Researcher: The starting design is a nanobody against an HPt domain-containing protein from an unclassified Pseudomonas.

Target: MDSFFRYAQYHDVIFPDGMGDSKRLVAGFKGAECAVSAVKYLARGDRGRLLMFIQQVRSVNRSDVDVLLAAVDARDRIWVAKCAHKILGSAGVFKYESLVKHCGFMESACVNESWVVLVELSKRIKWLICQLDKSLAVLIAEEN

Starting design: EVQLVESGGGLVQAGGSLRLSCVASGITISSNWMAWYRQPPGNERDWVATIYGDRTAYADSVKGRFTVSRDNAKNTLYLQMNSLEPEDTATYYCWDNDNLIWGQGTLVTVSS

A model of the two together, with the target as the first chain:
Amino acid sequence: MDSFFRYAQYHDVIFPDGMGDSKRLVAGFKGAECAVSAVKYLARGDRGRLLMFIQQVRSVNRSDVDVLLAAVDARDRIWVAKCAHKILGSAGVFKYESLVKHCGFMESACVNESWVVLVELSKRIKWLICQLDKSLAVLIAEEN
Amino acid sequence: EVQLVESGGGLVQAGGSLRLSCVASGITISSNWMAWYRQPPGNERDWVATIYGDRTAYADSVKGRFTVSRDNAKNTLYLQMNSLEPEDTATYYCWDNDNLIWGQGTLVTVSS
């Protein structure tokens, strides 16, 4: 299967730009909602534990995005794959399925895909993490 | 016992320099994913710099002024901080992502 063909199929599913914006935005928010629910579940109803988990997740997410983007800017496929793997692990814990899928695809894509594909994947991963960060910020405001 | 111990913080005037150290014991950090974070007074902990093998990345606010490095023989992570600004005032923490361990922190105060 041609690398570009695989990217085009993936692009149709995951990018919100001008294509079915409402449905893609809703799918993105539902993914983040599942992750928020997982964070609440892991806190087991303990408000102090919940706030601690949220702060840790937000701090790690901000770092992970910045390091991923730095690795992409450096055109370092080994580092990009490591970054994607790191994000995938934490996304899996929170059952953030769309983020898991994108990070898994990016990890595979580092082997042979063009930098056009890798750059676009990094933007999508940043967007997904940003959606989770916004949802967690709302949750902090509600619990205070 | 596994621990990270930061040192080298202190009071410095704006424009000055400091070098922070993070000495690891009970583990070897030679290729670990290590990072520096900082927590300004009354604020959340912010990412500063990451090192993974010979790869480094920096927060925009410190790029060009700070350098993260590692001395494998001394099992020590460093943060060289130049051209310090009052906004750099914070407690600085060493983080080992491979072992999920924080250091205790070292306070840096930058006066105007």
């Amino acid at each position: 299967m041609d690398s570009f063909f695989r990217y085009a199929q993936y692009h149709d599913v995951i990018f919100p730009d001008g294509m079915g914006d409402s449905k893609r935005l809703v799918a993105g928010f539902k993914g983040a909602e599942c992750a928020v629910s997982a964070v609440k579940y892991l806190a087991r109803g303990d408000r102090g534990r919940l706030l601690m988990f949220i702060q840790q997740v937000r701090s790690v997410n901000r770092s992970d995005v910045d390091v991923l983007l730095a690795a992409v800017d450096a055109r370092d496929r080994i580092w990009v794959a490591k970054c994607a793997h790191k994000i995938l692990g934490s996304a899996g814990v929170f059952k953030y399925e769309s983020l898991v899928k994108h990070c898994g695809f990016m990890e595979s894509a580092c082997v042979n895909e063009s930098w056009v594909v890798l750059v676009e994947l990094s933007k999508r991963i940043k967007w997904l993490i940003c959606q989770l960060d916004k949802s967690l910020a709302v949750l902090i405001a509600e619990e205070n | 016992e596994v621990q990270l111990v930061e040192s080298g913080g202190g009071l410095v005037q704006a424009g000055g320099s400091l070098r922070l150290s993070c000495v690891a014991s009970g583990i070897t950090i030679s290729s670990n994913w290590m990072a520096w974070y900082r927590q300004p007074p009354g604020n959340e902990r912010d990412w500063v710099a990451t090192i993974y093998g010979d790869r480094t990345a920096y927060a925009d606010s410190v790029k060009g002024r700070f350098t993260v490095s590692r001395d494998n023989a001394k099992n020590t992570l460093y943060l060289q901080m130049n051209s310090l600004e009052p906004e750099d005032t914070a407690t600085y923490y060493c983080w080992d992502n491979d072992n999920l361990i924080w250091g205790q922190g070292t306070l840096v105060t930058v006066s105007s």

How does it sit?

Modeller: It lies against a mostly helical surface. Numbering sequentially along each chain, rather than by an antibody scheme, Trp33 in CDR1 rests against the target's Val67, Trp79, Lys82, Cys83 and Lys86. In CDR2, Tyr52, Arg55 and Ala57 gather around target Trp79, and Arg55 forms a salt bridge with target Asp76. From the framework, Tyr37 hydrogen-bonds to target Ser63, Glu44 pairs with target Arg62, and Trp47 covers target Ser63, Asp66 and Val67. All structures and binding effects here are computed, not measured.

Researcher: With that as the current lead, what does T50V/Y52Q/R55M do?

Modeller: Thr50 grazes target Val67, Tyr52 meets target Trp79 and Lys82, and Arg55 lies along target Asp76, Ile78 and Trp79. Predicted binding is far weaker, and no reliable pose emerges. Methionine cannot keep the salt bridge, which may contribute.

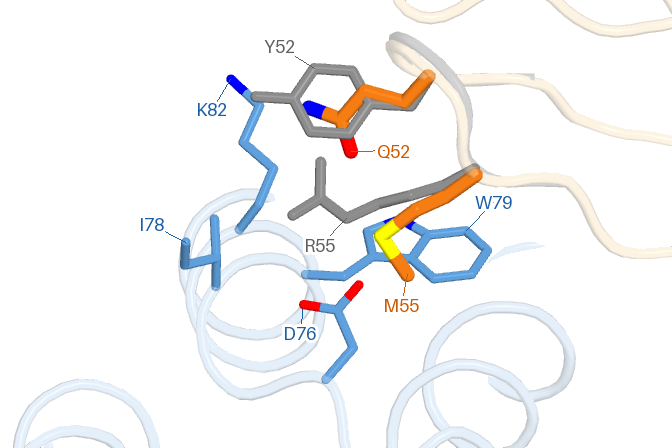
R55M and Y52Q on the lead's pose, with old side chains gray, new ones orange, and target Asp76, Ile78, Trp79 and Lys82 blue. Each close-up shows one of several predicted models, with close polar atoms joined by dashes; some don't hold up in repeat predictions, and the text doesn't count them.

Researcher: And Y52F/A57Y/N97Q?

Modeller: Tyr52 and Ala57 both contact target Trp79, while Asn97 in CDR3 brushes target Lys86. The combination is computed to be highly unfavorable. The placement is uncertain, but a tyrosine ring may be too bulky where alanine fits.

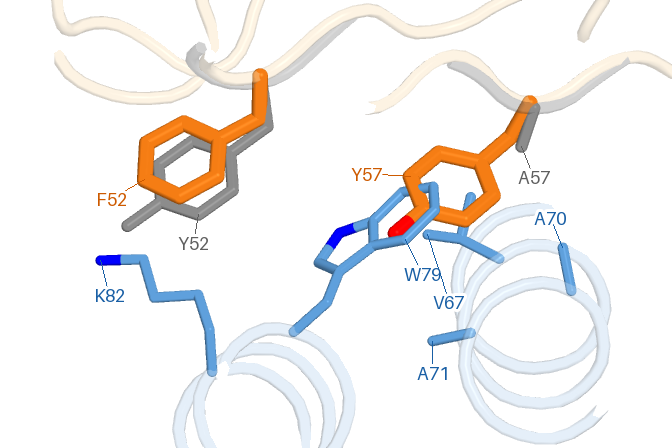
A57Y and Y52F on the lead's pose, near target Ala70, Trp79 and Lys82.

Researcher: What about Y52F/R55Y?

Modeller: Both original residues lean on target Trp79, and Arg55 also pairs with target Asp76. Predicted affinity falls steeply, without a dependable pose. Position 52 loses only a hydroxyl, so I suspect the missing charge at 55, though neither swap is isolated.

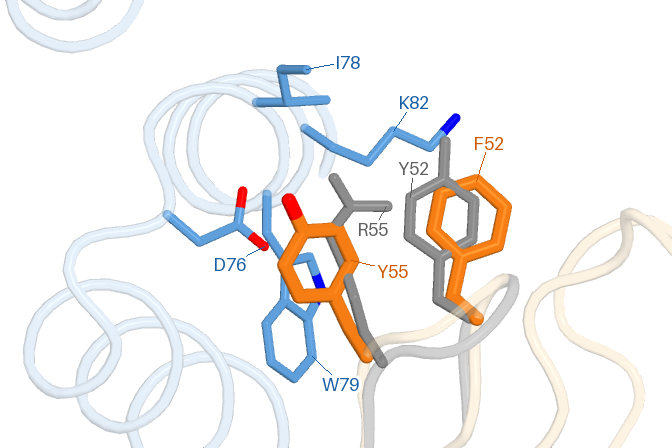
R55Y and Y52F on the lead's pose, beside target Asp76, Trp79 and Lys82.

Researcher: How does T50Q/R55G fare?

Modeller: It replaces Thr50's light touch on target Val67 and Arg55's contacts with target Asp76, Ile78 and Trp79. This is predicted to be very harmful, leaving the binding mode unresolved. Glycine removes the whole side chain and may also loosen the loop.

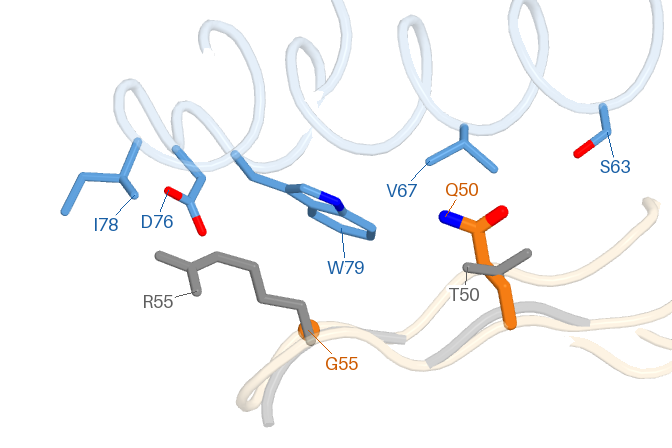
R55G and T50Q on the lead's pose, with target Val67, Asp76 and Trp79.

Researcher: What happens with W33Q/R55F/T56E?

Modeller: Trp33 spans the target's Val67 and Lys82 patch, Arg55 holds its Asp76, and Thr56 skims its Trp79. Predicted binding is much weaker. There is no trustworthy pose, but removing a positive charge and adding a negative one near target Asp76 could be costly.

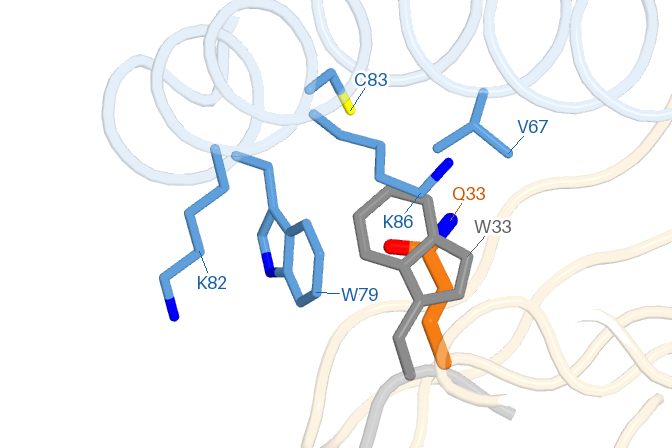
W33Q with target Val67, Trp79, Lys82, Cys83 and Lys86.

Researcher: And T50V/Y52R/R55V?

Modeller: Thr50 sits by target Val67, Tyr52 by target Trp79 and Lys82, and Arg55 by target Asp76. Predicted affinity falls sharply, and the nanobody has no convincing placement. The swaps plausibly move a positive charge away from an attracting aspartate and toward a repelling lysine.

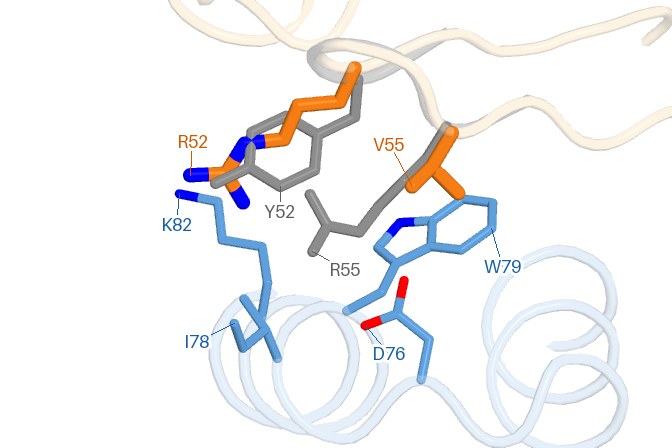
R55V and Y52R on the lead's pose, near target Asp76, Trp79 and Lys82.

Researcher: What does T50Y/Y52W/N97I give?

Modeller: Thr50 and Asn97 only just reach target Val67 and Lys86 respectively, while Tyr52 lies against target Trp79 and Lys82. The design is computed to be strongly unfavorable, with its pose in doubt. Two larger side chains may crowd CDR2, and keeping Arg55 is evidently not enough.

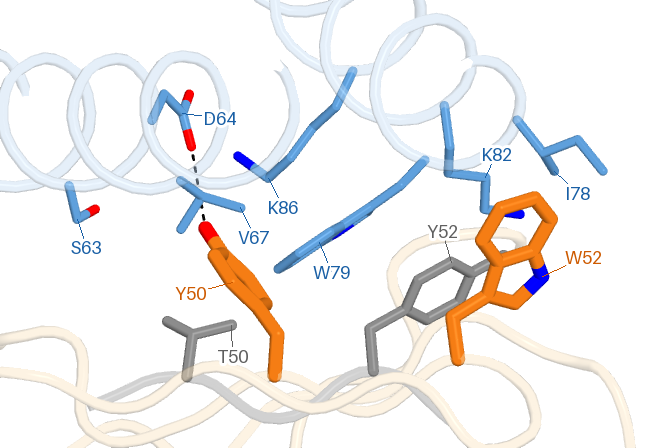
Y52W and T50Y with target Val67, Trp79 and Lys82.

Researcher: How about Y52Q/R55Y/A57S?

Modeller: Tyr52, Arg55 and Ala57 all touch target Trp79. Replacing them this way is predicted to be very harmful. No new contacts can be trusted, but the swaps probably disturb the fit around that ring while giving up the salt bridge.

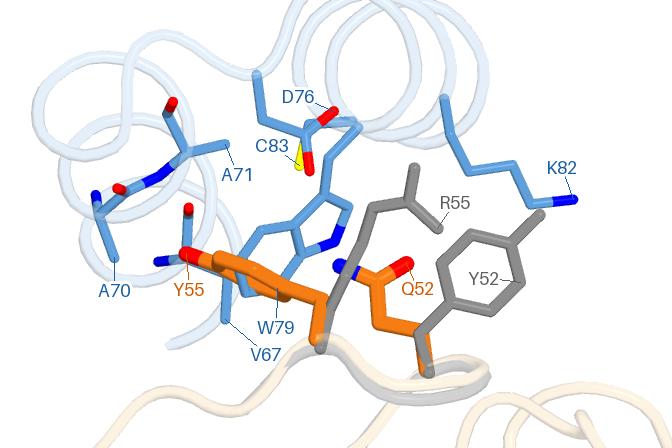
R55Y and Y52Q on the lead's pose, around target Asp76, Trp79 and Lys82.

Researcher: And T28S/W33M/A57R?

Modeller: Thr28 in CDR1 has no lasting target contact, whereas Trp33 and Ala57 share target Trp79. Predicted binding is far weaker, with no settled pose. Losing the broad tryptophan ring could matter, as could forcing a long arginine into alanine's place.

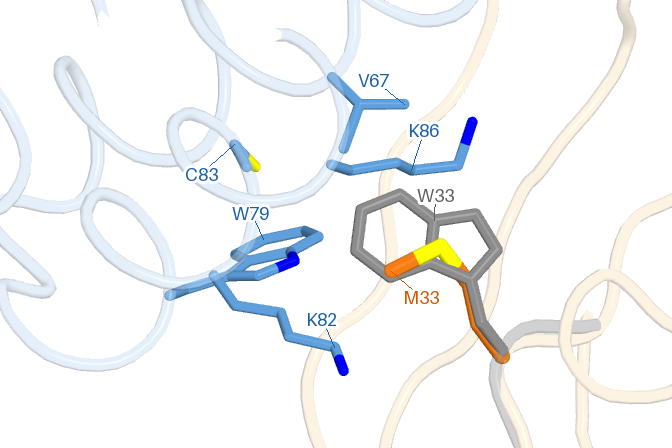
W33M on the lead's pose, facing target Val67, Trp79 and Lys82.

Researcher: What comes of N97Q/N99S?

Modeller: In CDR3, Asn97 grazes target Lys86 and Asn99 has no consistent partner. The pair is predicted to be harmless but brings no clear gain, so the starting design remains the current lead. The longer Gln97 rests against target Lys86, while Ser99 stays unengaged. That added contact seems to be worth little.

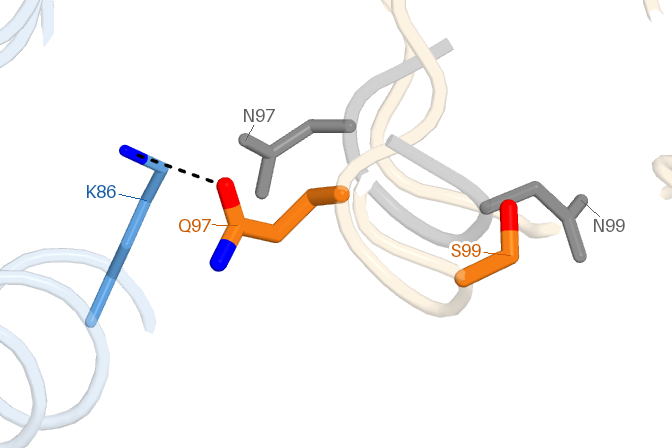
N97Q and N99S with target Lys86.

Researcher: What about T50P/Y52P?

Modeller: Thr50 brushes target Val67, and Tyr52 meets target Trp79 and Lys82. Predicted affinity falls a long way, and no credible pose remains. Prolines restrict the backbone and lack its amide hydrogen, so two could distort CDR2.

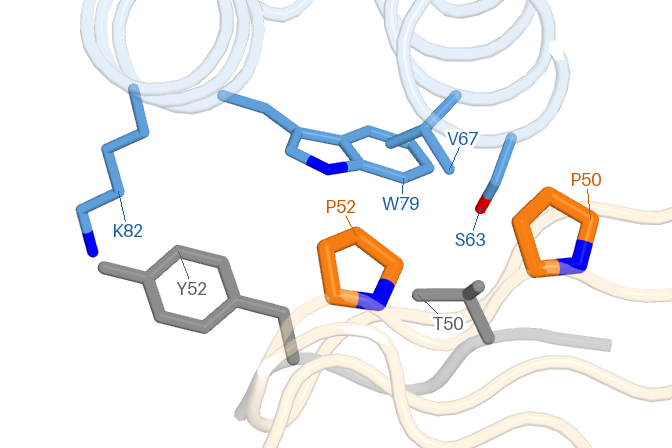
Y52P and T50P with target Ser63, Val67, Trp79 and Lys82.

Researcher: And Y52E/R55L?

Modeller: Tyr52 neighbours target Lys82, and Arg55 pairs with target Asp76. These swaps are computed to be very unfavorable. Glutamate could in principle pair with the lysine, but no reliable pose supports that, and leucine cannot replace arginine's charge.

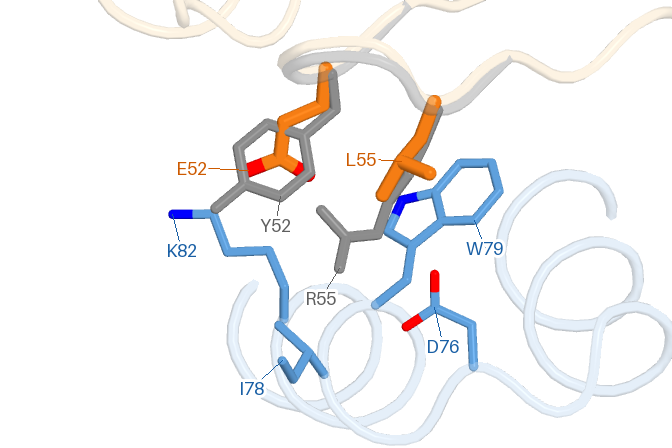
R55L and Y52E on the lead's pose, beside target Asp76, Trp79 and Lys82.

Researcher: How does Y52S/R55M come out?

Modeller: Between them, Tyr52 and Arg55 cover target Asp76, Ile78, Trp79 and Lys82. Predicted binding is again much weaker, and the placement is unclear. Serine probably covers less of the target, while methionine offers length without charge.

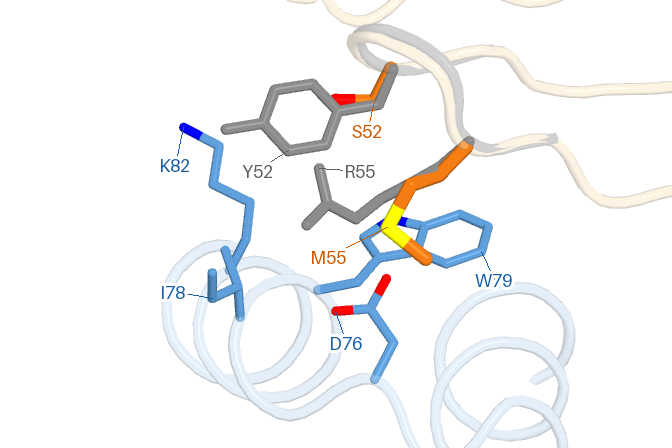
R55M and Y52S on the lead's pose, with target Asp76, Ile78, Trp79 and Lys82.

Researcher: What does R55K/T56Q/A57I do?

Modeller: Arg55 bridges to target Asp76, Thr56 skims target Trp79, and Ala57 sits against that ring. The set is predicted to be severely harmful, with no dependable pose. Lysine keeps the charge, so arginine's shape may matter, or branched isoleucine may crowd position 57.

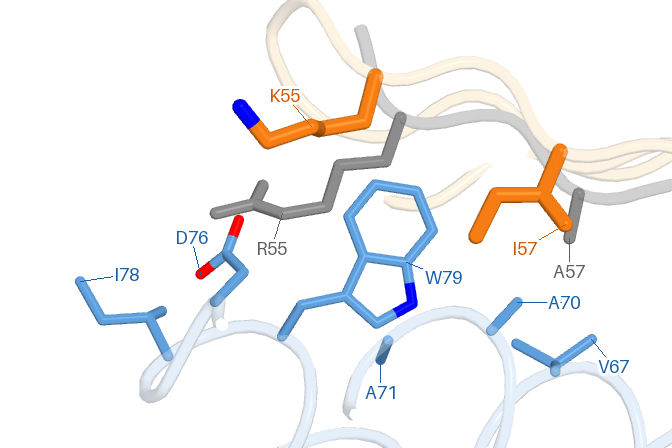
R55K and A57I with target Ala70, Asp76 and Trp79.

Researcher: And W33Q/Y52D/D98S?

Modeller: Trp33 contacts target Val67, Trp79, Lys82, Cys83 and Lys86, Tyr52 shares Trp79 and Lys82, and Asp98 in CDR3 has no steady partner. Predicted affinity rises greatly, and this becomes the current lead.

Asp52 forms a salt bridge with target Lys82, and both touches and hydrogen-bonds to target Trp79. Gln33 keeps only target Val67. The pose shifts: binder Tyr37 gains a hydrogen bond to target Asp66, binder Arg45 a backbone hydrogen bond to target Arg62, and binder Trp95 a contact with target Ser59, while binder Trp47 leaves target Ser63 and Val67.

Shrinking two aromatic residues may let the nanobody settle into better polar pairings. No swap earns the credit alone, and W33Q also appears in an unfavorable design that lacks Arg55, so context seems to matter.

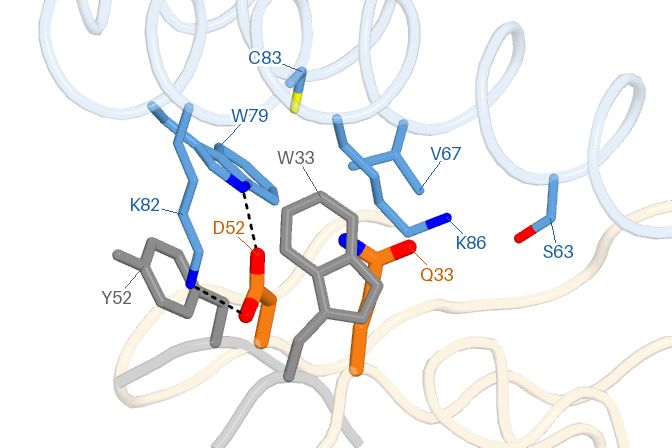
W33Q and Y52D with target Val67, Trp79, Lys82 and Lys86.

Researcher: On that lead, what does T56S/L100I do?

Modeller: Thr56 lightly touches target Trp79, and Leu100 in CDR3 rests on target Val60. Predicted binding is stronger, so both swaps join the current lead. Ser56 still only grazes target Trp79, while Ile100 reaches target Gln56 as well as Val60. Isoleucine's branching may fit this helix better, although the serine could also contribute.

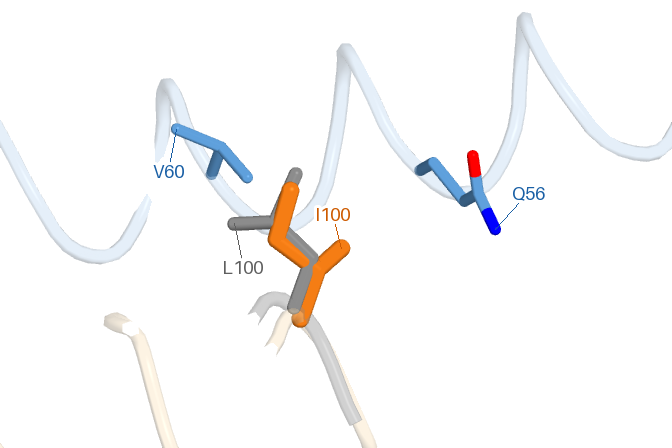
L100I with target Gln56 and Val60.

Researcher: What about W95N/N97Y?

Modeller: In the current lead, Trp95 lies against target Ser59, Val60 and Ser63, hydrogen-bonding to the last, and Asn97 hydrogen-bonds to target Asp64. The pair is computed to be highly unfavorable. Asn95 has no stable target contact, and Tyr97 leans on target Lys86 instead. The pose moves, giving binder Asp46 a salt bridge to target Arg62 and bringing binder Tyr37 and Trp47 onto target Ser63. However, Tyr37 loses target Arg62 and Asp66, and binder Gln33 loses target Val67. The original CDR3 pair probably anchors the lead's orientation.

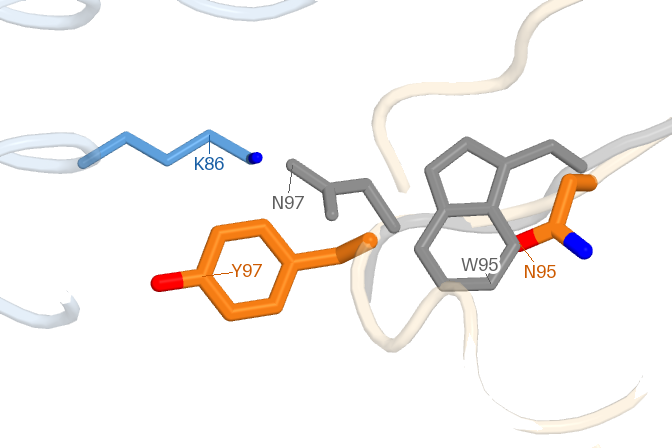
N97Y and W95N near target Lys86, with the old binder laid onto the new pose.

Researcher: And T50W/R55H?

Modeller: Thr50 now sits against target Val67, while Arg55 contacts target Trp79 and pairs with target Asp76. Predicted affinity falls heavily, with no reliable pose, so the lead is unchanged. Tryptophan may not fit, and the shorter, mostly neutral histidine is likely a poor partner for aspartate.

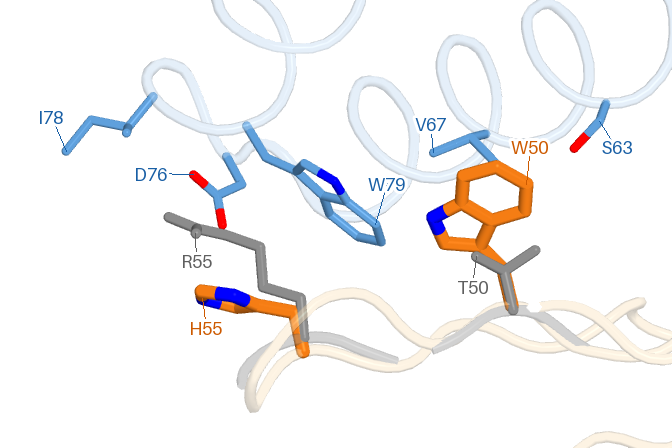
R55H and T50W on the lead's pose, near target Val67, Asp76 and Trp79.

Researcher: Which design is best overall?

Modeller: The one carrying W33Q/Y52D/T56S/D98S/L100I. Its predicted binding is far stronger than the starting design's, and its interface is modelled with confidence.

Final design: EVQLVESGGGLVQAGGSLRLSCVASGITISSNQMAWYRQPPGNERDWVATIDGDRSAYADSVKGRFTVSRDNAKNTLYLQMNSLEPEDTATYYCWDNSNIIWGQGTLVTVSS

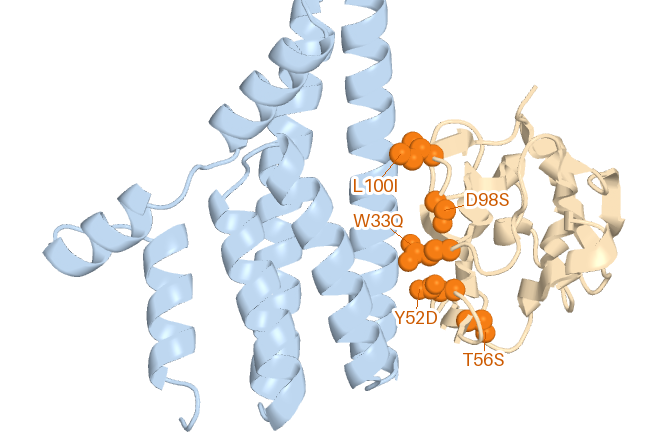
The whole final complex, with the target pale blue, the binder pale orange, and side chains that differ from the start as orange spheres.

Researcher: So what does this target want from a binder?

Modeller: The predictions favor complementary charges around target Trp79: a short acidic residue at binder position 52 for target Lys82, and arginine at 55 for target Asp76. Alongside these, they favor a small Ala57 against the ring, with Thr50 and Gln33 on target Val67.

In CDR3, they favor aromatic Trp95 over target Ser59, Val60 and Ser63, hydrogen-bonding Asn97 at target Asp64, and branched, hydrophobic Ile100 against target Gln56 and Val60. The framework takes part too: binder Tyr37, Arg45 and Trp102 hydrogen-bond to target Asp66, Arg62 and Ser59 respectively, binder Trp47 covers target Asp66 and Ala70, and binder Lys63 pairs with target Asp73.

They disfavor replacing Arg55, adding bulk at 50 or 57, putting prolines at 50 and 52, and giving up Trp95 and Asn97 together. Every design combines swaps, so these preferences for individual positions remain inferences.